Nanobody design against the pilus assembly protein PilZ from Methylobacterium iners

Target sequence: MDANLRKFPRQNAFKIGVIRIDNCSPDIECLIWDDSEAGARIEPIGEDAVPDEFELFLDDLQARRSCRVIWRQGRKIGVVFTV

Starting nanobody, numbered sequentially along the chain: EVQLVESGGGLVQPGGSLRLSCAASGFTISSYKMAWFRQAPGKEREGVSGILPRHDATYYADSVKGRFTISSDNAKNTVYLQMNSLRPEDTAVYYCARGPLRIRGRFRPSSYDYWGKGTLVTVSS

The two are predicted to dock like this:
Amino acid sequence: MDANLRKFPRQNAFKIGVIRIDNCSPDIECLIWDDSEAGARIEPIGEDAVPDEFELFLDDLQARRSCRVIWRQGRKIGVVFTV
Amino acid sequence: EVQLVESGGGLVQPGGSLRLSCAASGFTISSYKMAWFRQAPGKEREGVSGILPRHDATYYADSVKGRFTISSDNAKNTVYLQMNSLRPEDTAVYYCARGPLRIRGRFRPSSYDYWGKGTLVTVSS
Repeated sequence: MDANLRKFPRQNAFKIGVIRIDNCSPDIECLIWDDSEAGARIEPIGEDAVPDEFELFLDDLQARRSCRVIWRQGRKIGVVFTV
Repeated sequence: EVQLVESGGGLVQPGGSLRLSCAASGFTISSYKMAWFRQAPGKEREGVSGILPRHDATYYADSVKGRFTISSDNAKNTVYLQMNSLRPEDTAVYYCARGPLRIRGRFRPSSYDYWGKGTLVTVSS
């Protein structure tokens, strides 16, 4: 069974976030791979476009942060919190 | 036609390992969330582990963290569950399930719209 050397995926190392663009757009679920007081590294779920500015809800919707995108790499997006 | 076919179940001693496979057809797994659930006699079906293959994002029930590893081979349209350090309480029918690509409801059976027939895992001396 030499084919069993396939790479195993990483463990559950993410938090769950929600991206809100405005009151007229559907919310977008995202993975929060890393976060700090200053920003976050996130990955929107699905293929919906995410604009350069939005609200990010963290911690089971208990924290809301205004965000601005500072980089994009594949599906991953780096943001700063603009409070 | 959407189909999910589980395989790899069997009888194993405590401390042993098994690898389950879920071969999917009729859809592309990277467009969905995929999960393993299990149901022991007299108990409700419970979530075990799941994956968003597009994002390589995996999640685990607390009872299996560190012992079970979920993975996918998107080219083969197949999801795997490597089960190590098996215990008698892991005895159950294991089901593969597909649901819409979203993280909400990941451990709830009602979030999944297609199910395999299941494969029996028995952990016993």

All structures and binding effects described here are computed, and none is measured.

Trial 1. R54T in CDR2 and R106K in CDR3 leave predicted binding about the same as for the starting design, the first reference. The binder's Arg54 forms a salt bridge with target Glu47 but also lies near the like charge of target Arg75. Thr54 gives up both and only grazes Arg75, so the lost attraction and the relieved repulsion may cancel. Binder His55 also loses its hydrogen bond to the backbone of target Gly46. Lys106, like the arginine before it, just brushes target Ile16. Neither edit is kept.

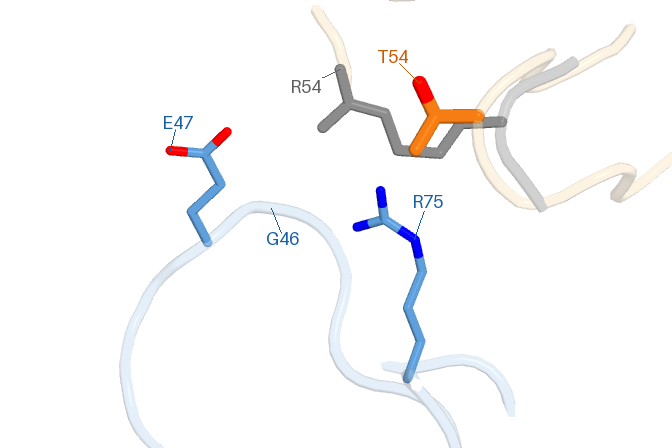
R54T beside target Gly46, Glu47 and Arg75, with the old side chain in gray, the new one in orange and target residues in blue. In every panel, a dashed line is a polar contact in that particular model; the discussion ignores those that don't recur across predictions.

Trial 2. R54Y scores about level with the reference. Tyr54 lies against target Arg75 and makes a backbone hydrogen bond with it, while the salt bridge to target Glu47 goes. This looks like another even exchange, suggesting that the bridge is dispensable. The reference is unchanged.

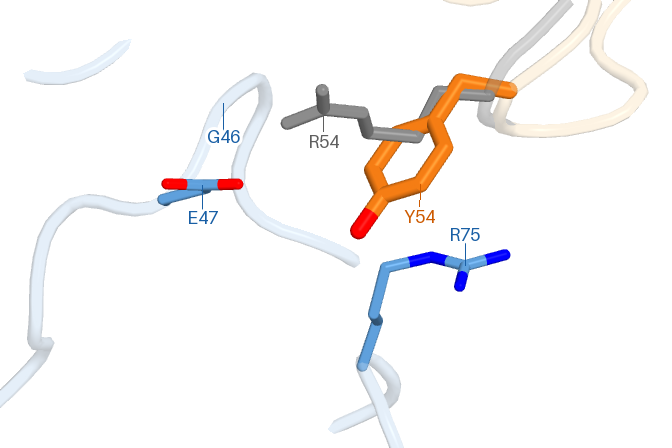
R54Y with target Gly46, Glu47 and Arg75.

Trial 3. L52P and R54I, both in CDR2, are predicted to impair binding severely. The model cannot place this variant reliably, so its contacts are unknown. In the reference, binder Leu52 rests on target Ile45. Proline could remove that hydrophobic contact and distort the start of the loop. Since position 54 has tolerated two other residues, L52P is the likelier cause, but it is not tested alone. Both edits are dropped.

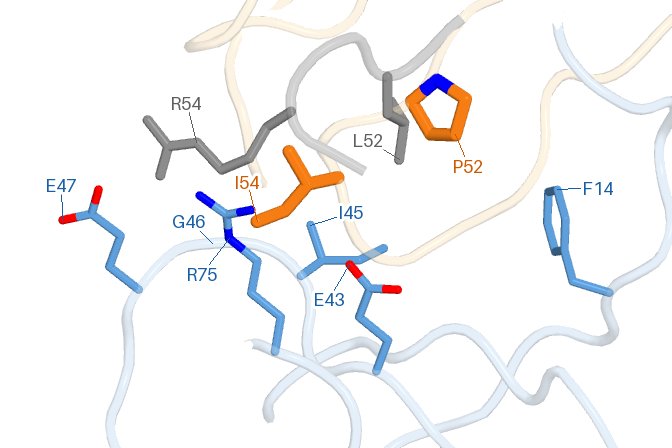
R54I and L52P, laid onto the reference pose, with target Phe14, Glu43, Ile45, Gly46, Glu47 and Arg75.

Trial 4. With H55Y in CDR2 and I103L in CDR3, predicted binding is stronger. Tyr55 keeps the histidine's contacts with target Leu31, Glu43 and Ile45 and the hydrogen bond to the Gly46 backbone, but loses the one to Glu43. Leu103 still sits against target Phe14, Ile16 and Ile45 and keeps its backbone hydrogen bond to Glu29, though it no longer leans on that residue. Nearby, binder Arg54 gains a backbone hydrogen bond to target Arg75 and loses its packing against Glu47, and binder Leu101 eases away from target Ile45. The larger ring and the differently branched leucine may fit this largely hydrophobic surface better, though their shares cannot be separated. The variant becomes the reference.

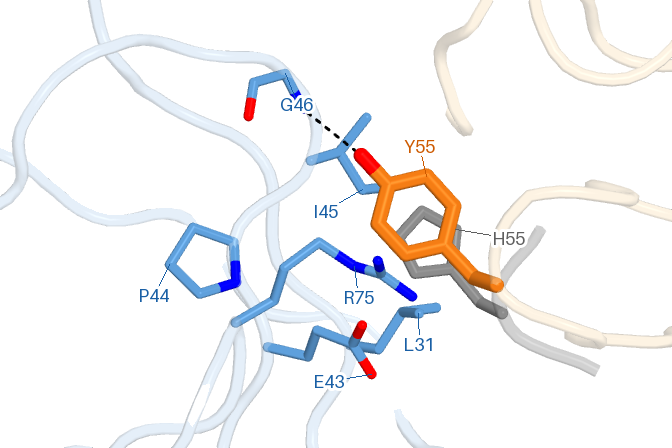
H55Y with target Leu31, Glu43, Pro44, Ile45, Gly46 and Arg75.

Trial 5. R54F with Y55H scores below the reference. Phe54 lies against target Arg75 and retains the backbone hydrogen bond, but cannot bridge to Glu47. His55 recovers the hydrogen bond to target Glu43 and lacks the one to Gly46. An aromatic residue at 54 made little difference in trial 2, so losing Tyr55 is the more plausible cause. Neither edit is carried forward.

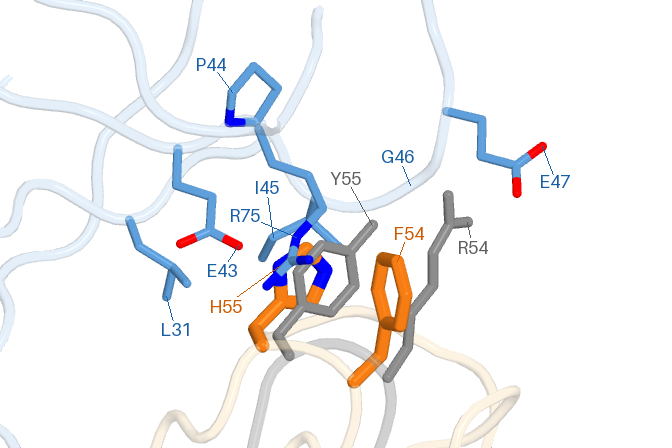
Y55H and R54F with target Leu31, Glu43, Pro44, Ile45, Gly46, Glu47 and Arg75.

Trial 6. Y59R, in CDR2, makes the nanobody much less likely to bind, by the model. Tyr59 touches target Phe14 only lightly, whereas Arg59 lies against both Phe14 and Trp33, and the binder adopts a different pose. The added contacts do not explain the decline. The tyrosine may help support the earlier arrangement, and it stays.

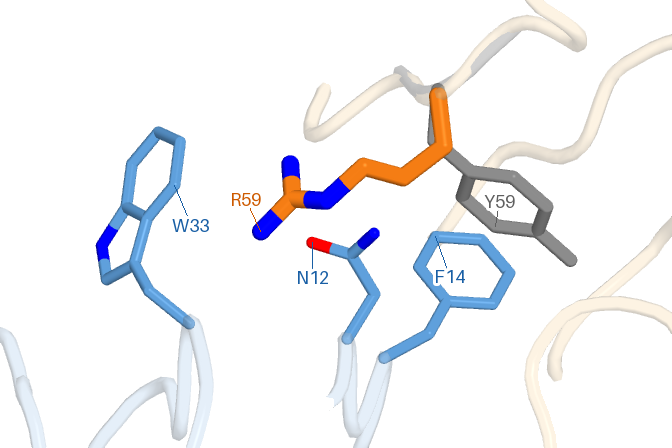
Y59R with target Asn12, Phe14 and Trp33, the old binder laid onto the new pose.

Trial 7. After L101E and R102D in CDR3, predicted binding is far weaker. No dependable placement emerges. In the reference, binder Leu101 skims target Ile45 and binder Arg102 skims target Glu29. The edits would put one carboxylate near a hydrophobic side chain and another near a negative charge, and either could be costly. Both are discarded.

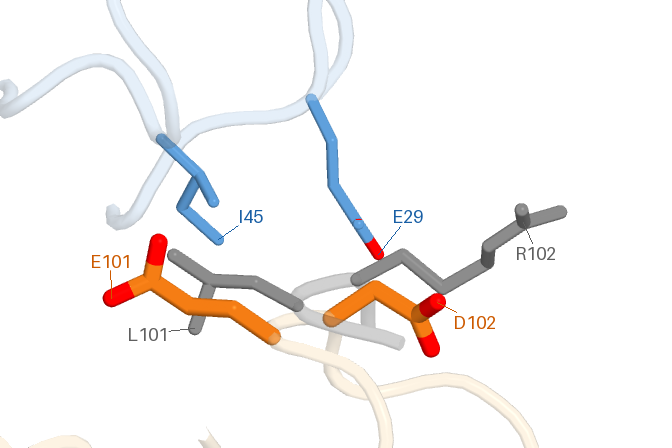
R102D and L101E with target Glu29 and Ile45.

Trial 8. The pair L52Q and R102K scores far below the reference. Again the binder's position is too uncertain to read contacts from. Lysine preserves the positive charge near target Glu29, while glutamine puts a polar amide where binder Leu52 meets target Ile45. Chemistry points to L52Q, although this trial cannot separate the two. The reference stands.

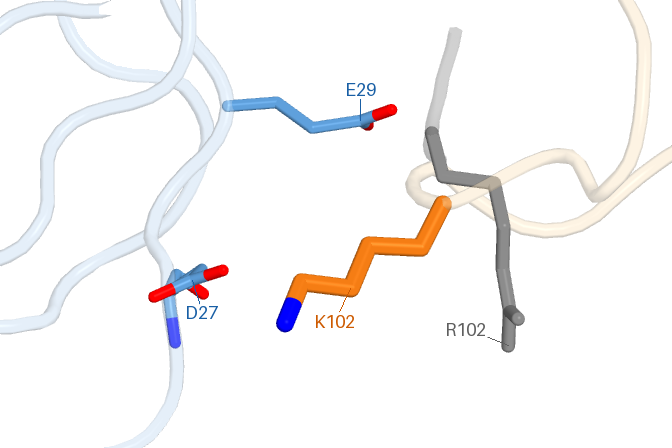
R102K, laid onto the reference pose, with target Asp27 and Glu29.

Trial 9. R54Y together with Y55E is predicted to impair binding greatly. The model settles on no trustworthy complex. R54Y alone was neutral in the starting design, which puts suspicion on Glu55. It would remove the ring that covers target Leu31 and Ile45 and bring a negative charge next to target Glu43. Neither edit is retained.

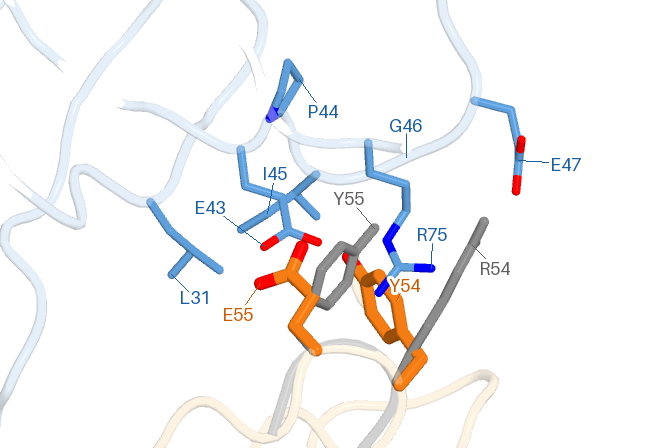
Y55E and R54Y, laid onto the reference pose, with target Leu31, Glu43, Pro44, Ile45, Gly46, Glu47 and Arg75.

Trial 10. R54E and the CDR3 edit R108L are predicted to improve binding. Glu54 trades the salt bridge with target Glu47 for one with target Arg75, lies against that arginine and keeps the backbone hydrogen bond to it. Uncharged residues at 54 could offer Arg75 contact but no opposite charge, which may explain the difference. Binder position 108 has no lasting contact with the target as either arginine or leucine, but an indirect contribution cannot be excluded. Both edits enter the reference.

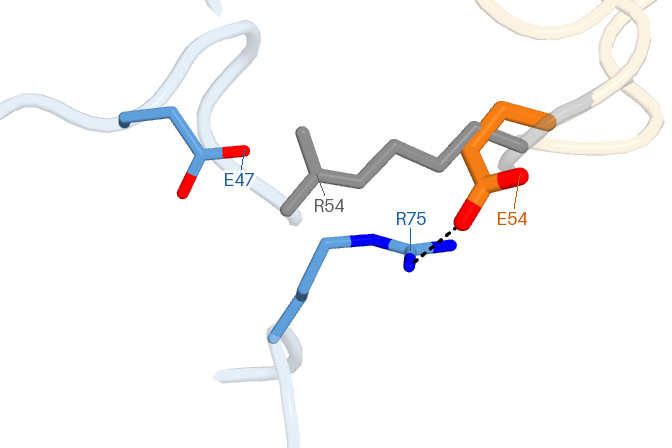
R54E with target Glu47 and Arg75.

Trial 11. R106Y scores above the reference. Where Arg106 only brushed target Ile16, Tyr106 settles against both Ile16 and Phe14. Its neighbors adjust: binder Leu103 leaves target Phe14 and gains Glu29 and Cys30, and binder Arg104 reaches target Leu61. An aromatic ring probably suits this nonpolar patch better than a flexible, charged side chain, consistent with lysine making no headway in trial 1. This design is the new reference.

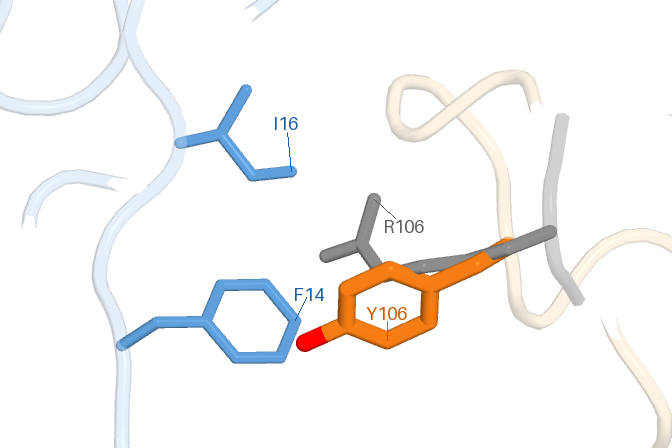
R106Y with target Phe14 and Ile16.

Trial 12. With Y55F and D56G in CDR2, the design is far less likely to bind, by the model. Phe55 keeps the ring contacts with target Leu31, Glu43, Ile45 and Arg75 but, lacking a hydroxyl, loses the hydrogen bond to the Gly46 backbone. Gly56 gives up the aspartate's slight contacts with target Asn12 and Trp33, and binder Tyr106 loses target Phe14. The missing hydrogen bond, a loop loosened by glycine, or both could be responsible. The edits are set aside.

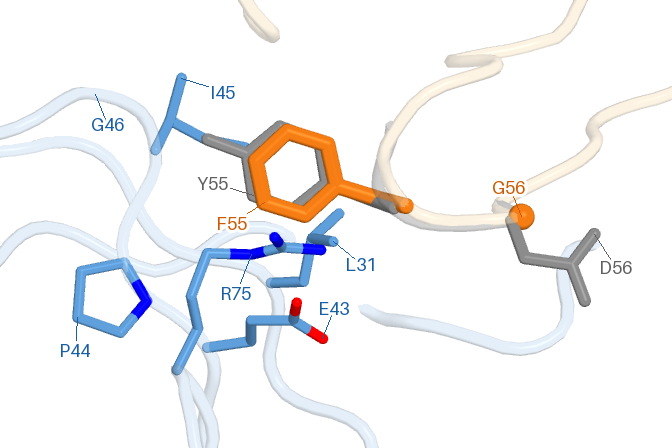
Y55F and D56G with target Leu31, Glu43, Pro44, Ile45, Gly46 and Arg75, the old binder laid onto the new pose.

Trial 13. Y55H and L103I restore two starting residues, and predicted binding is much weaker. His55 bonds to target Glu43 again but loses the Gly46 hydrogen bond and the contact with Arg75. Ile103 keeps most of the leucine's contacts but misses target Cys30. Binder Glu54 also loses its backbone hydrogen bond to target Arg75, and binder Tyr106 separates from target Phe14. As a pair, Tyr55 and Leu103 appear to help seat their neighbors, and both remain.

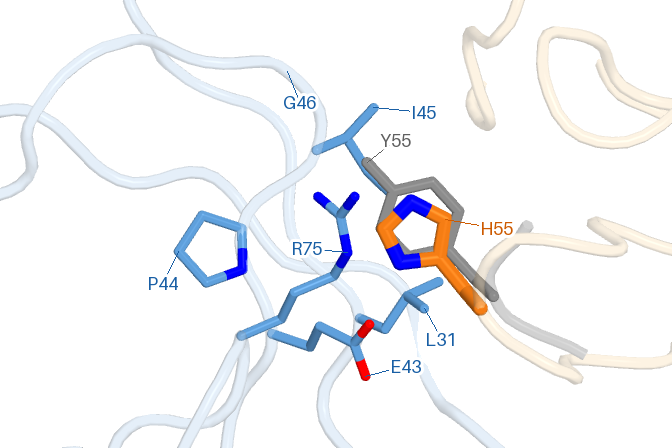
Y55H with target Leu31, Glu43, Pro44, Ile45, Gly46 and Arg75.

Trial 14. R102Y with L103Y scores well below the reference, a large drop. The model gives no reliable arrangement of the two chains. In the reference, binder Leu103 fits among target Ile16, Glu29, Cys30, Leu31 and Ile45, where tyrosine may be too bulky. R102Y also removes a positive charge near target Glu29. Neither edit is adopted.

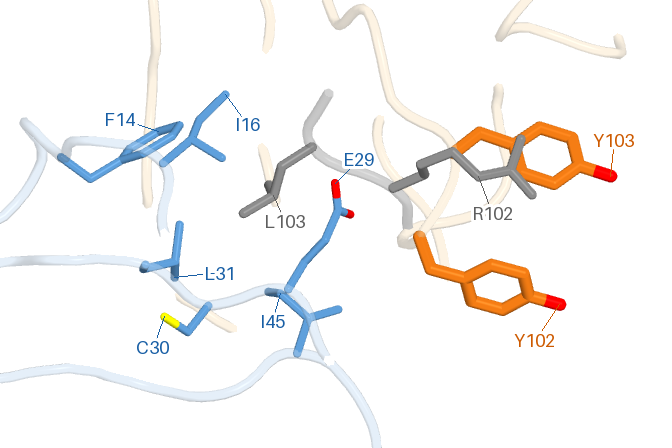
L103Y and R102Y, laid onto the reference pose, with target Phe14, Ile16, Glu29, Cys30, Leu31 and Ile45.

Trial 15. Combining Y55H and L103Y is predicted to impair binding sharply. The placement is again uncertain. Both variants carrying Tyr103 behave this way, which fits crowding at that site, but the swap to His55 also accompanies the declines in trials 5 and 13 and may contribute. The reference is kept.

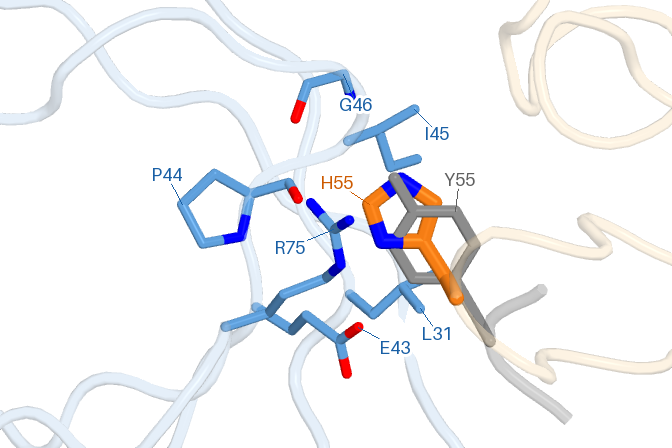
Y55H with target Leu31, Glu43, Pro44, Ile45, Gly46 and Arg75.

Trial 16. R102K alone has no clear effect on predicted binding. Lys102 grazes target Glu29 as the arginine does, and binder Leu103 regains contact with target Phe14. Either positive residue seems acceptable, which strengthens the case against L52Q in trial 8, although the surrounding design has since changed. The edit is not kept.

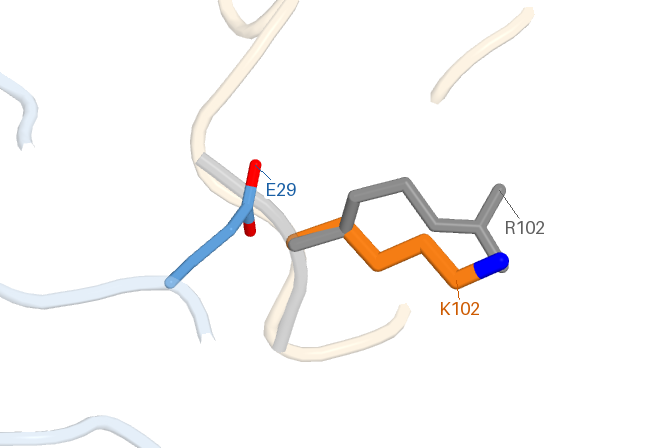
R102K with target Glu29.

The best design is the reference from trial 11, carrying R54E, H55Y, I103L, R106Y and R108L. Its predicted binding is far stronger than that of the starting design, and its interface is modelled with confidence.

Final sequence: EVQLVESGGGLVQPGGSLRLSCAASGFTISSYKMAWFRQAPGKEREGVSGILPEYDATYYADSVKGRFTISSDNAKNTVYLQMNSLRPEDTAVYYCARGPLRLRGYFLPSSYDYWGKGTLVTVSS

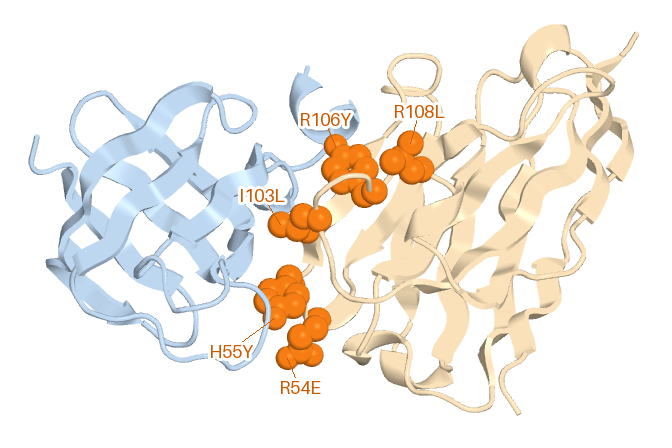
The final complex, with the target in pale blue, the binder in pale orange and the side chains that differ from the start as orange spheres.

Against this target, the predictions favor hydrophobic coverage by CDR2 and CDR3, with a few well-placed polar contacts. In CDR2, they favor glutamate at 54 to pair with target Arg75, and tyrosine at 55 to cover target Leu31 and Ile45 while hydrogen bonding to the Gly46 backbone. The small binder Ala57 sits against target Phe14, Leu31 and Trp33, binder Thr58 pairs its backbone with that of target Asn12, and binder Tyr59 meets target Phe14. In CDR3, they favor leucine at 103 against the target strands carrying Ile16 and Glu29 to Leu31, and tyrosine at 106 over target Phe14 and Ile16. The backbones of binder residues 103 and 104 hold target Glu29.

The predictions disfavor arginine at binder position 59. On the less certain evidence of paired edits, they also disfavor proline or glutamine at 52, histidine or glutamate at 55, phenylalanine at 55 with glycine at 56, acidic residues at 101 and 102, and a bulky ring at 103.